# Shaping a minibinder against a Bacteroidota S23 ribosomal protein

A tyrosine near the end of the target's chain offers a binder both a flat ring to lie against and a hydroxyl for hydrogen bonding. The target is an S23 ribosomal protein from Bacteroidota: MTKSFEEFEVYKKGILLAKLIFELVNNKPFEREFGFKDQIKRAVISITNNIAEGSEYNNNKQFIKYLKIAKGSCSEVRSMLILAKELELTSPLEIEKSYYLSIEISQNLSNFIKYLKTKM

The 78-residue minibinder starts as: MIKLEELFELIKEQLKELLEKYDGSAINAFQNISDEQFDELMEIVKEEDPDEDEFEENYEDDFELFAAALESLEEEMQ

In silico complex, binder last:
Amino acid sequence: MTKSFEEFEVYKKGILLAKLIFELVNNKPFEREFGFKDQIKRAVISITNNIAEGSEYNNNKQFIKYLKIAKGSCSEVRSMLILAKELELTSPLEIEKSYYLSIEISQNLSNFIKYLKTKM
Amino acid sequence: MIKLEELFELIKEQLKELLEKYDGSAINAFQNISDEQFDELMEIVKEEDPDEDEFEENYEDDFELFAAALESLEEEMQ
């Protein structure tokens, strides 16, 4: 039975990361950082959307293409978290969970791509 | 196929533990294996069959073997 994208660990972690990012940018230091909030929200949404979209093609080559896009969006989220910290819009403590989760998702995506390549 | 069975038996307990952690899902187990854990498991396989030169040249074949072993155990456990 083909596994639905909702059941992938990396998709579940992507949803959790999205929740953490939306909560982070709802805090007062981000109140007037409209561009930053918009961009990081788009990046984190792109992670889960690309995992879901890629999985529906029933084609490993296409799925890999979308997983690479998701990995790029994950890197964008991580870069923006570092930027928020350096601009003192947040603190290392406040982004700790999101930051390490983004690294974990990136590794999960890399391994997923490797797994799909074994099936080609 | 014969090598799959040998790989399976050599590291079966470790593969079972990995699968059980992720509800018996080979895809999820493979997603979450660390490079260190993977290297340790493949070293066990190499020591039992010391054809090391071919092993290094076929690194992606190692991933193929590992994925196949996880899937075989996944089927057995269902």
């Amino acid at each position: 039975m083909t596994k639905s994208f909702e059941e992938f660990e990396v998709y579940k972690k992507g949803i959790l990361l999205a929740k953490l990012i939306f909560e982070l940018v709802n805090n007062k230091p981000f109140e007037r950082e409209f561009g930053f909030k918009d961009q990081i929200k788009r990046a984190v949404i792109s992670i889960t959307n690309n995992i879901a979209e890629g999985s529906e093609y029933n084609n490993n080559k296409q799925f890999i293409k979308y997983l690479k896009i998701a990995k790029g969006s994950c890197s964008e989220v991580r870069s923006m978290l570092i930027l928020a910290k350096e601009l003192e819009l947040t603190s290392p403590l406040e982004i700790e969970k999101s930051y390490y989760l983004s690294i974990e998702i990136s590794q999960n995506l890399s391994n997923f791509i490797k797994y799909l390549k074994t099936k080609m | 196929m014969i090598k799959l069975e040998e790989l399976f038996e050599l590291i079966k307990e470790q593969l079972k533990e990995l699968l059980e952690k992720y509800d018996g899902s080979a895809i999820n187990a493979f997603q979450n294996i660390s490079d260190e854990q993977f290297d340790e498991l493949m070293e066990i396989v190499k020591e039992e069959d010391p054809d090391e030169d071919e092993f290094e040249e076929n690194y992606e074949d190692d991933f193929e073997l590992f994925a196949a072993a996880l899937e075989s155990l996944e089927e057995e456990m269902q």

Every structure and effect on binding here is computed rather than measured. Each design changes the working design, the best so far, and is compared with it. Changed positions always belong to the binder.

## Binder helices 1 and 5

What does Y to F at position 22 do? The start has no reliable placement on the target, so Y22 has no contacts to assign. Removing its hydroxyl leaves predicted binding about the same, and the start remains the working design.

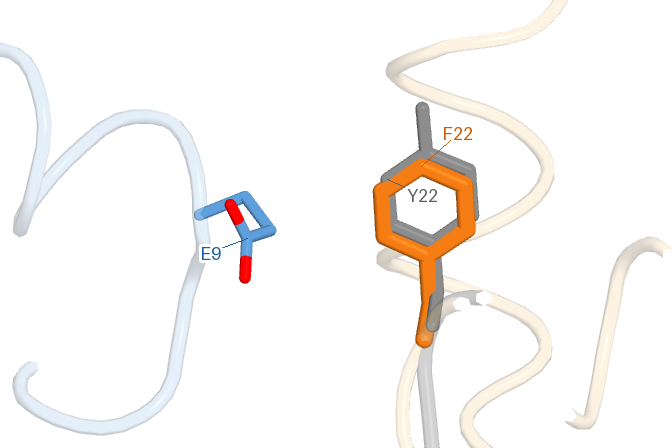
Y to F at position 22 is shown with target E9, the old side chain gray, the new orange and the target blue. Throughout, dashed lines are the polar contacts of just the one model drawn; the description keeps to bonds found in a majority of the models.

What about F to L at position 63 with E to M at 71? Neither helix 5 residue has a defined partner. The design is predicted to bind worse, and no dependable contacts explain why.

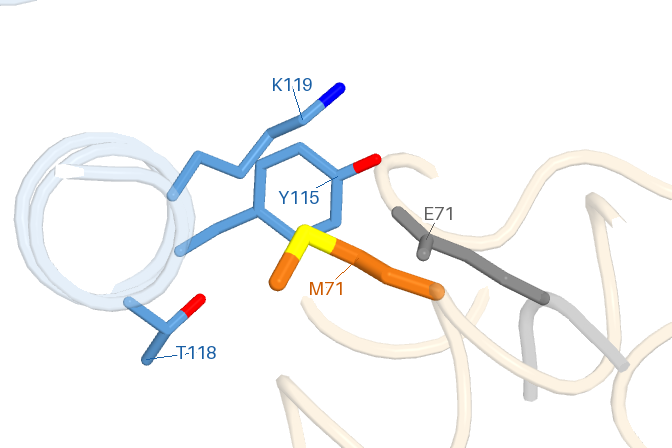
E to M at position 71, with target Y115, T118 and K119.

How does helix 5 take F to Y at position 63, A to L at 67 and E to V at 71? The original contacts are again unknown. This more hydrophobic version comes out behind in the prediction, still without a settled placement.

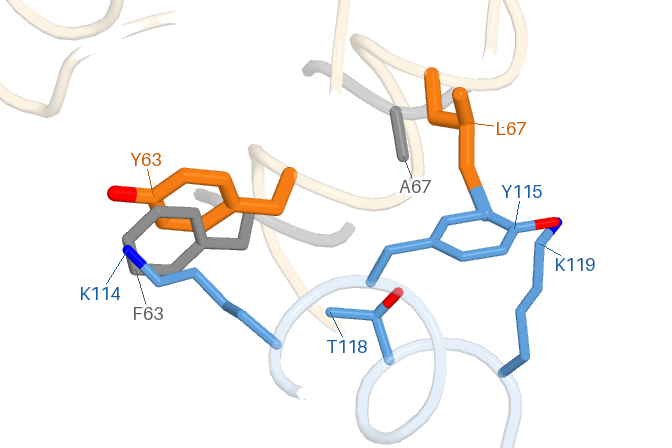
A to L at position 67 and F to Y at 63, with target K114, Y115, T118 and K119.

## Binder helix 2 and its surroundings

What follows from N to S at position 32? N32, in helix 2, has no assignable contacts. The design is predicted to bind better and becomes the working design. The binder now has a defined placement, though S32 only brushes target E9, K13, N108 and N111. The smaller side chain may let its neighbors settle.

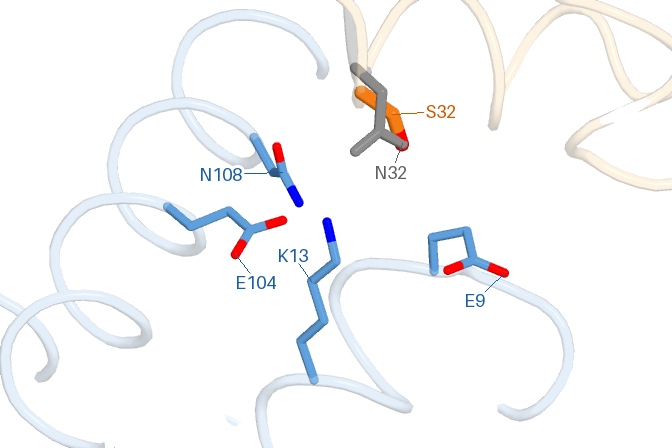
N to S at position 32, with target E9, K13, E104 and N108.

What happens with Y to F at position 22, F to L at 30, E to H at 64 and E to I at 71? Y22 rests on target E9, F30 on target N111, K114 and Y115, and E64 on target T118. E71 hydrogen-bonds to target Y115 and forms a salt bridge with K119. Predicted binding is far worse, and the placement becomes uncertain. Losing F30's ring or E71's charge could each contribute.

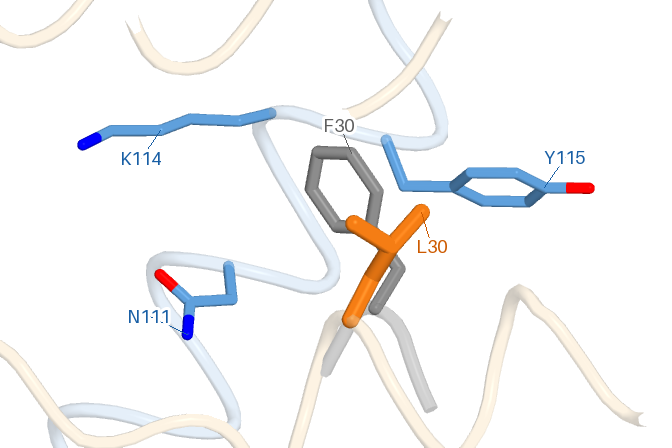
F to L at position 30, with target N111, K114 and Y115.

And D to V at position 35 with E to Y at 64? D35, in helix 3, grazes target Q107 and N111, while E64 meets target T118. The pair comes out behind in the prediction, with no reliable placement. Removing two acids may suit this lysine-rich stretch of the target poorly.

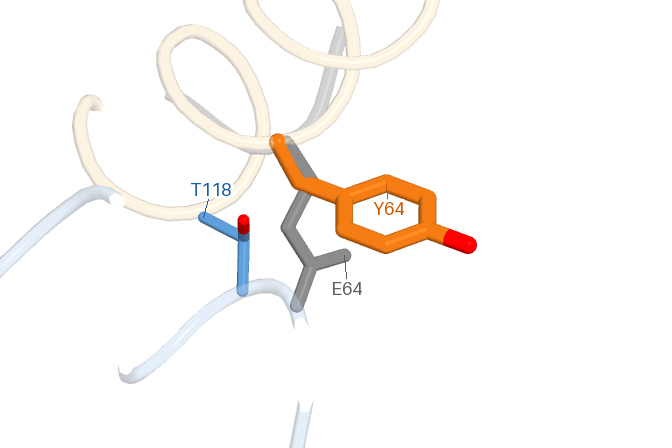
E to Y at position 64, with target T118.

What comes of F to L at position 8, Y to F at 22, I to V at 27 and D to N at 49? Binder F8 and D49 make no lasting target contact, Y22 touches target E9, and I27 sits against target F8, F112 and Y115. The design comes out ahead in the prediction, and all four changes carry forward. F22 keeps its contact, while V27 keeps the aromatic cluster and adds target M1. That nonpolar fit may help, but no change can be credited alone.

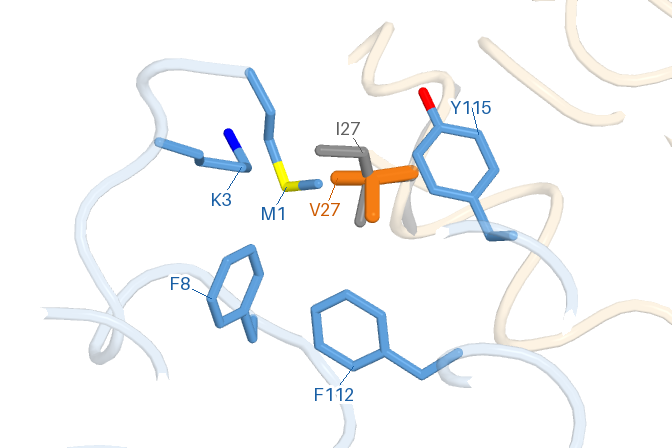
I to V at position 27, with target M1, K3, F8, F112 and Y115.

## Along target K114 to K119

What does E to M at position 64 do alone? E64 lies against target T118. The design is predicted to bind worse. M64 still reaches T118, but binder Q31 loses its packing against target N108. The acid may help position the binder near the target's lysines.

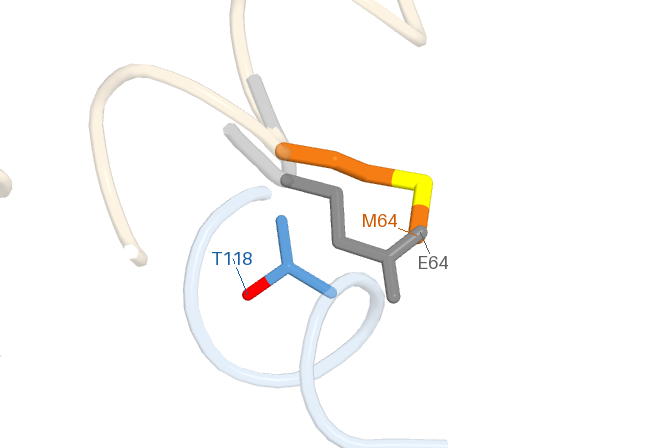
E to M at position 64, with target T118.

How do S to Q at position 32, F to K at 63 and E to T at 64 fare? S32 skims the target, F63 leans on target K114, and E64 on target T118. Together they fall behind in the prediction. Q32 gains hydrogen bonds to target K13 and N108, and T64 keeps its contact, but K63 puts a positive charge beside target K114. Repulsion may outweigh the gains.

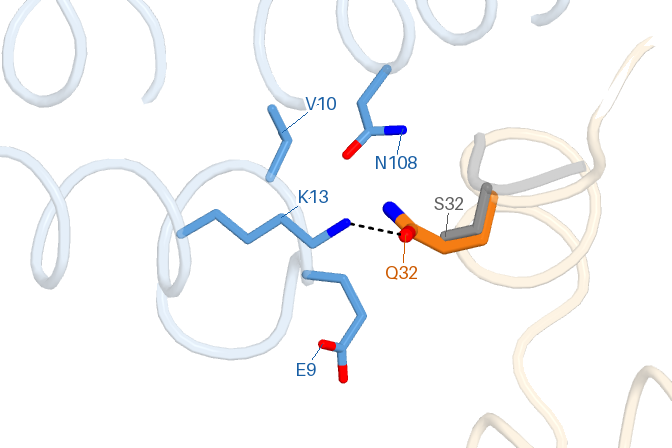
S to Q at position 32, with target E9, V10, K13 and N108.

What of S to Y at position 25, V to L at 27, F to M at 30 and E to W at 64? Loop residue S25 touches target K3, V27 target M1 and the aromatic cluster, F30 target N111, K114 and Y115, and E64 target T118. Predicted binding is worse. Y25 and W64 keep their partners, but L27 loses M1, and binder A67 leaves T118. M30 packs only against Y115, though its backbone bonds to N111. Thinner packing is a plausible cause.

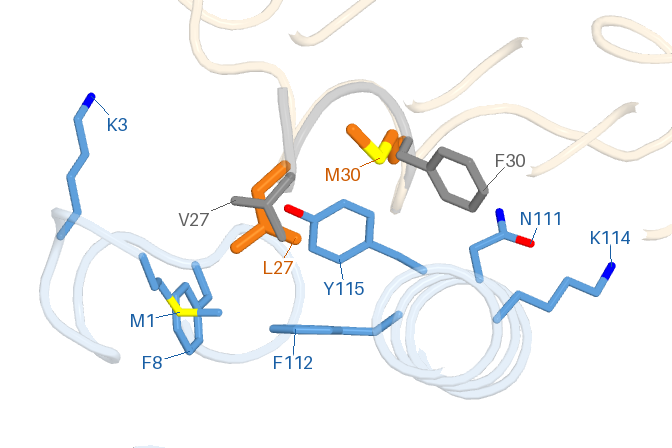
V to L at position 27 and F to M at 30, with target M1, K3, F8, N111, F112, K114 and Y115.

Where do A to Y at position 26, F to L at 63 and E to A at 71 lead? A26 just reaches target Y115, F63 meets target K114, and E71 bonds to target Y115 and K119. The design comes out far behind in the prediction and cannot be placed reliably. Alanine cannot replace E71's bonds, and Y26 may crowd the interface.

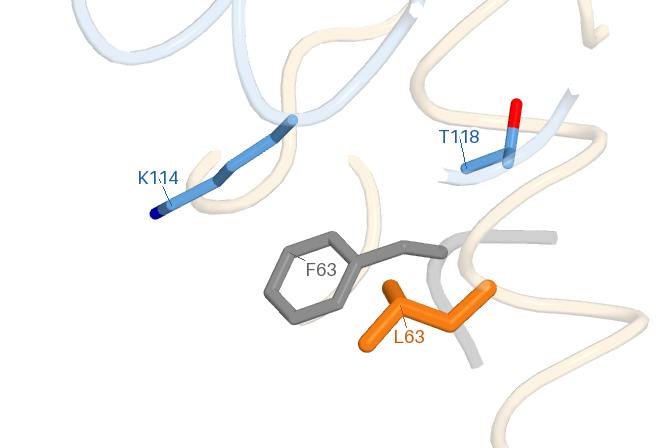
F to L at position 63, laid onto the earlier design's pose, with target K114 and T118.

## Between target E9 and N111

What results from F to R at position 22, A to S at 26, N to V at 28 and F to M at 30? F22 touches target E9, A26 grazes target Y115, and F30 spans target N111, K114 and Y115. N28 hydrogen-bonds to the target backbone at E7 and E9. The design is predicted to bind far worse, with no clear placement. Valine's inability to make N28's side-chain bonds may be part of the cost.

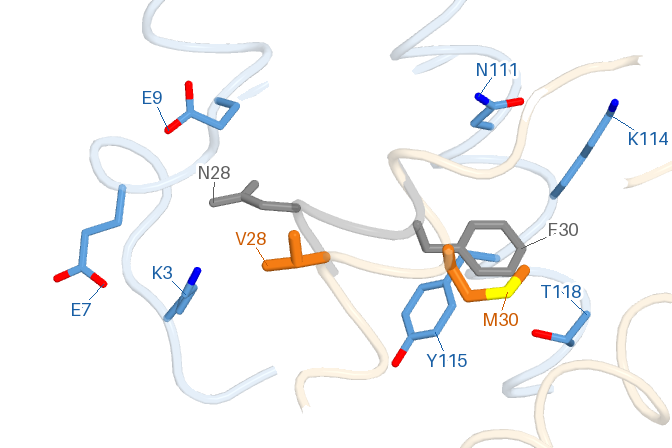
N to V at position 28 and F to M at 30, with target residues including E7, E9, N111 and Y115.

How does Q to Y at position 31 play out? Q31 nestles against target V10, N108 and F112. Its side chain bonds to the target backbone at E9 and V10, and its own backbone to target N108 and N111. This single change makes predicted binding far worse and unsettles the placement. The rigid ring is probably too bulky here.

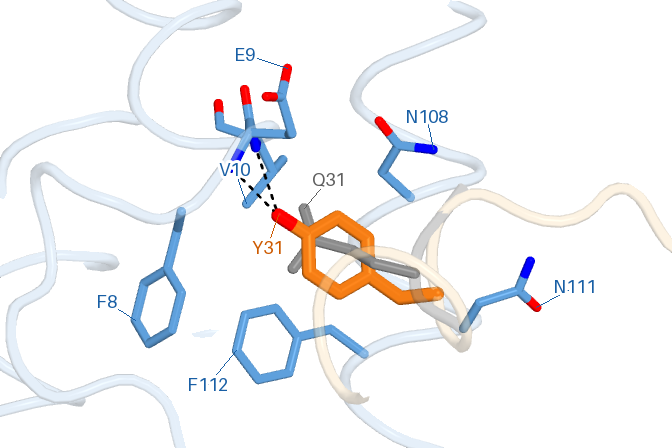
Q to Y at position 31, with target F8, E9, V10, N108, N111 and F112.

What about F to Y at position 30 with I to V at 33? F30 covers target N111, K114 and Y115, and the backbone of loop residue I33 bonds to N111. The design lands far behind in the prediction, without a dependable placement. The added hydroxyl may fit badly, or valine may shift the loop.

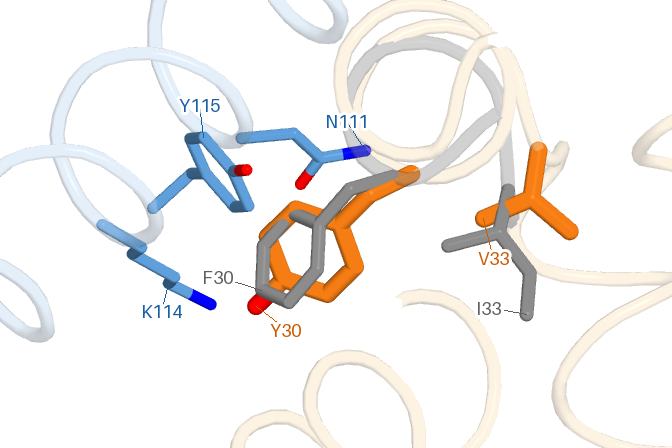
F to Y at position 30 and I to V at 33, with target N111, K114 and Y115.

What do V to A at position 27, Q to M at 31, S to Q at 32 and E to N at 48 bring? V27 meets the target's aromatic cluster, Q31 bonds to its backbone, S32 skims it, and E48 has no lasting contact. Predicted binding is far worse. A27 reaches only target Y115, and M31 loses the side-chain hydrogen bonds. Q32's new bonds to target K13 and N108 apparently cannot compensate.

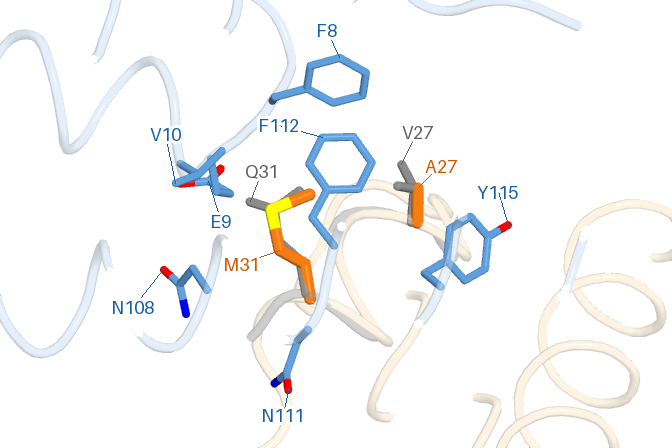
Q to M at position 31 and V to A at 27, with target residues including F8, V10, F112 and Y115.

And F to N at position 22 with D to Q at 35? F22 rests on target E9, while D35 lightly touches target N111 and K114. The pair comes out far behind in the prediction, leaving the placement unresolved. Losing the ring's packing or the acid's charge may matter.

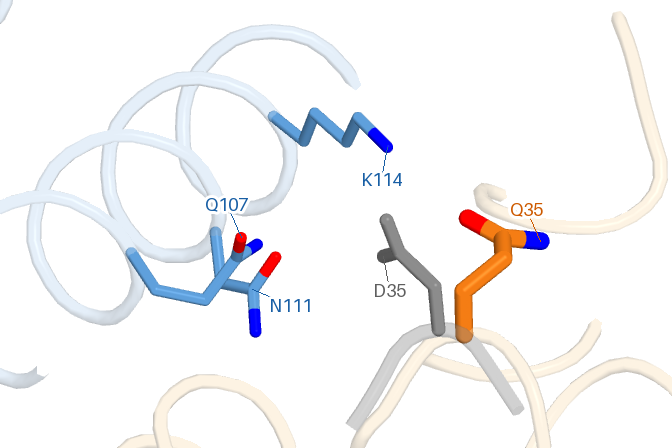
D to Q at position 35, with target Q107, N111 and K114.

What happens with Q to V at position 31 and D to E at 35? Q31 bonds to the target backbone at E9 and V10, and D35 grazes target N111 and K114. The design is predicted to bind better and becomes the working design. V31 loses those bonds but keeps its backbone bonds to target N108 and N111 and its packing against N108 and F112. E35 makes no lasting contact. The contacts do not explain the gain.

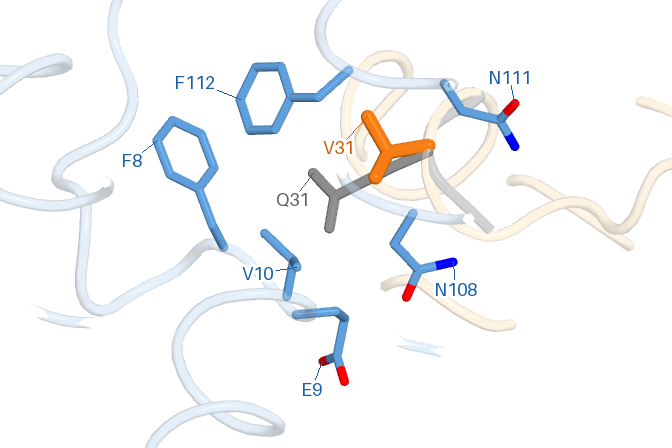
Q to V at position 31, with target F8, E9, V10, N108, N111 and F112.

How do E to D at position 17, V to I at 27 and V to Q at 31 fare? E17 has no stable target contact, V27 touches target M1, K3, F112 and Y115, and V31 lies against target N108 and F112. The design comes out far ahead in the prediction, and the changes are kept. I27 regains target F8, and Q31 bonds to the backbone of target V10. Target N111 also gains a backbone bond from binder F30 and packing from binder F38. Helix 2 may sit more snugly, though the changes are not separated.

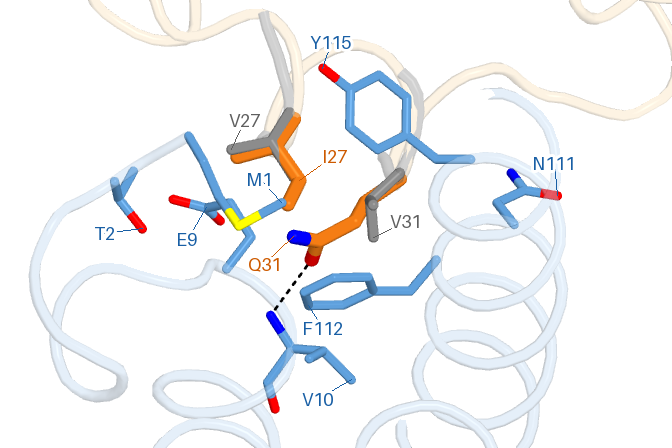
V to Q at position 31 and V to I at 27, with target M1, T2, E9, V10, N111, F112 and Y115.

## The whole interface

This design is the best overall, predicted to bind far better than the start: MIKLEELLELIKEQLKDLLEKFDGSAINAFQSISEEQFDELMEIVKEENPDEDEFEENYEDDFELFAAALESLEEEMQ

It carries F to L at position 8, E to D at 17, Y to F at 22, N to S at 32, D to E at 35 and D to N at 49.

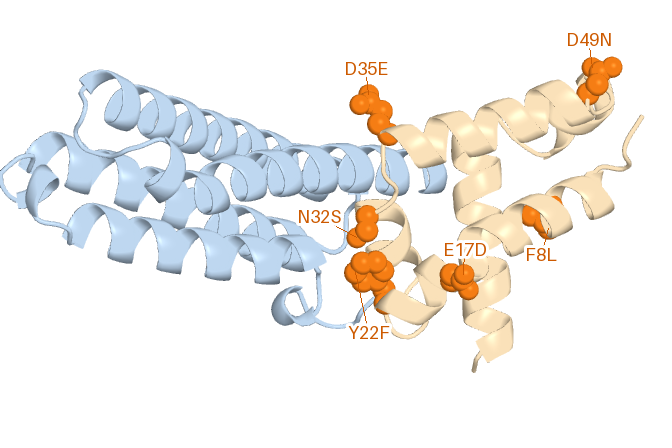
The final complex has the target pale blue, the binder pale orange and side chains that differ from the start as orange spheres.

The predictions favor an interface centered on binder helix 2: a branched hydrophobic residue at 27 against target F8, F112 and Y115, phenylalanine at 30 across target N111, K114 and Y115, and a small serine at 32. Amides at 28 and 31 reach the target backbone, although valine at 31 also serves alongside E35. The binder backbone at 30, 31 and 33 bonds to target N111.

Around this core, they favor rings at 22 and 63 against target E9 and K114, alanine at 67, and glutamates at 64 by target T118 and at 71 by target Y115 and K119. They disfavor tyrosine at 31 and methionine at 64. On the weaker evidence of combined changes, they also argue against alanine at 27, replacing F30, a positive charge at 63 and removing the acid at 71.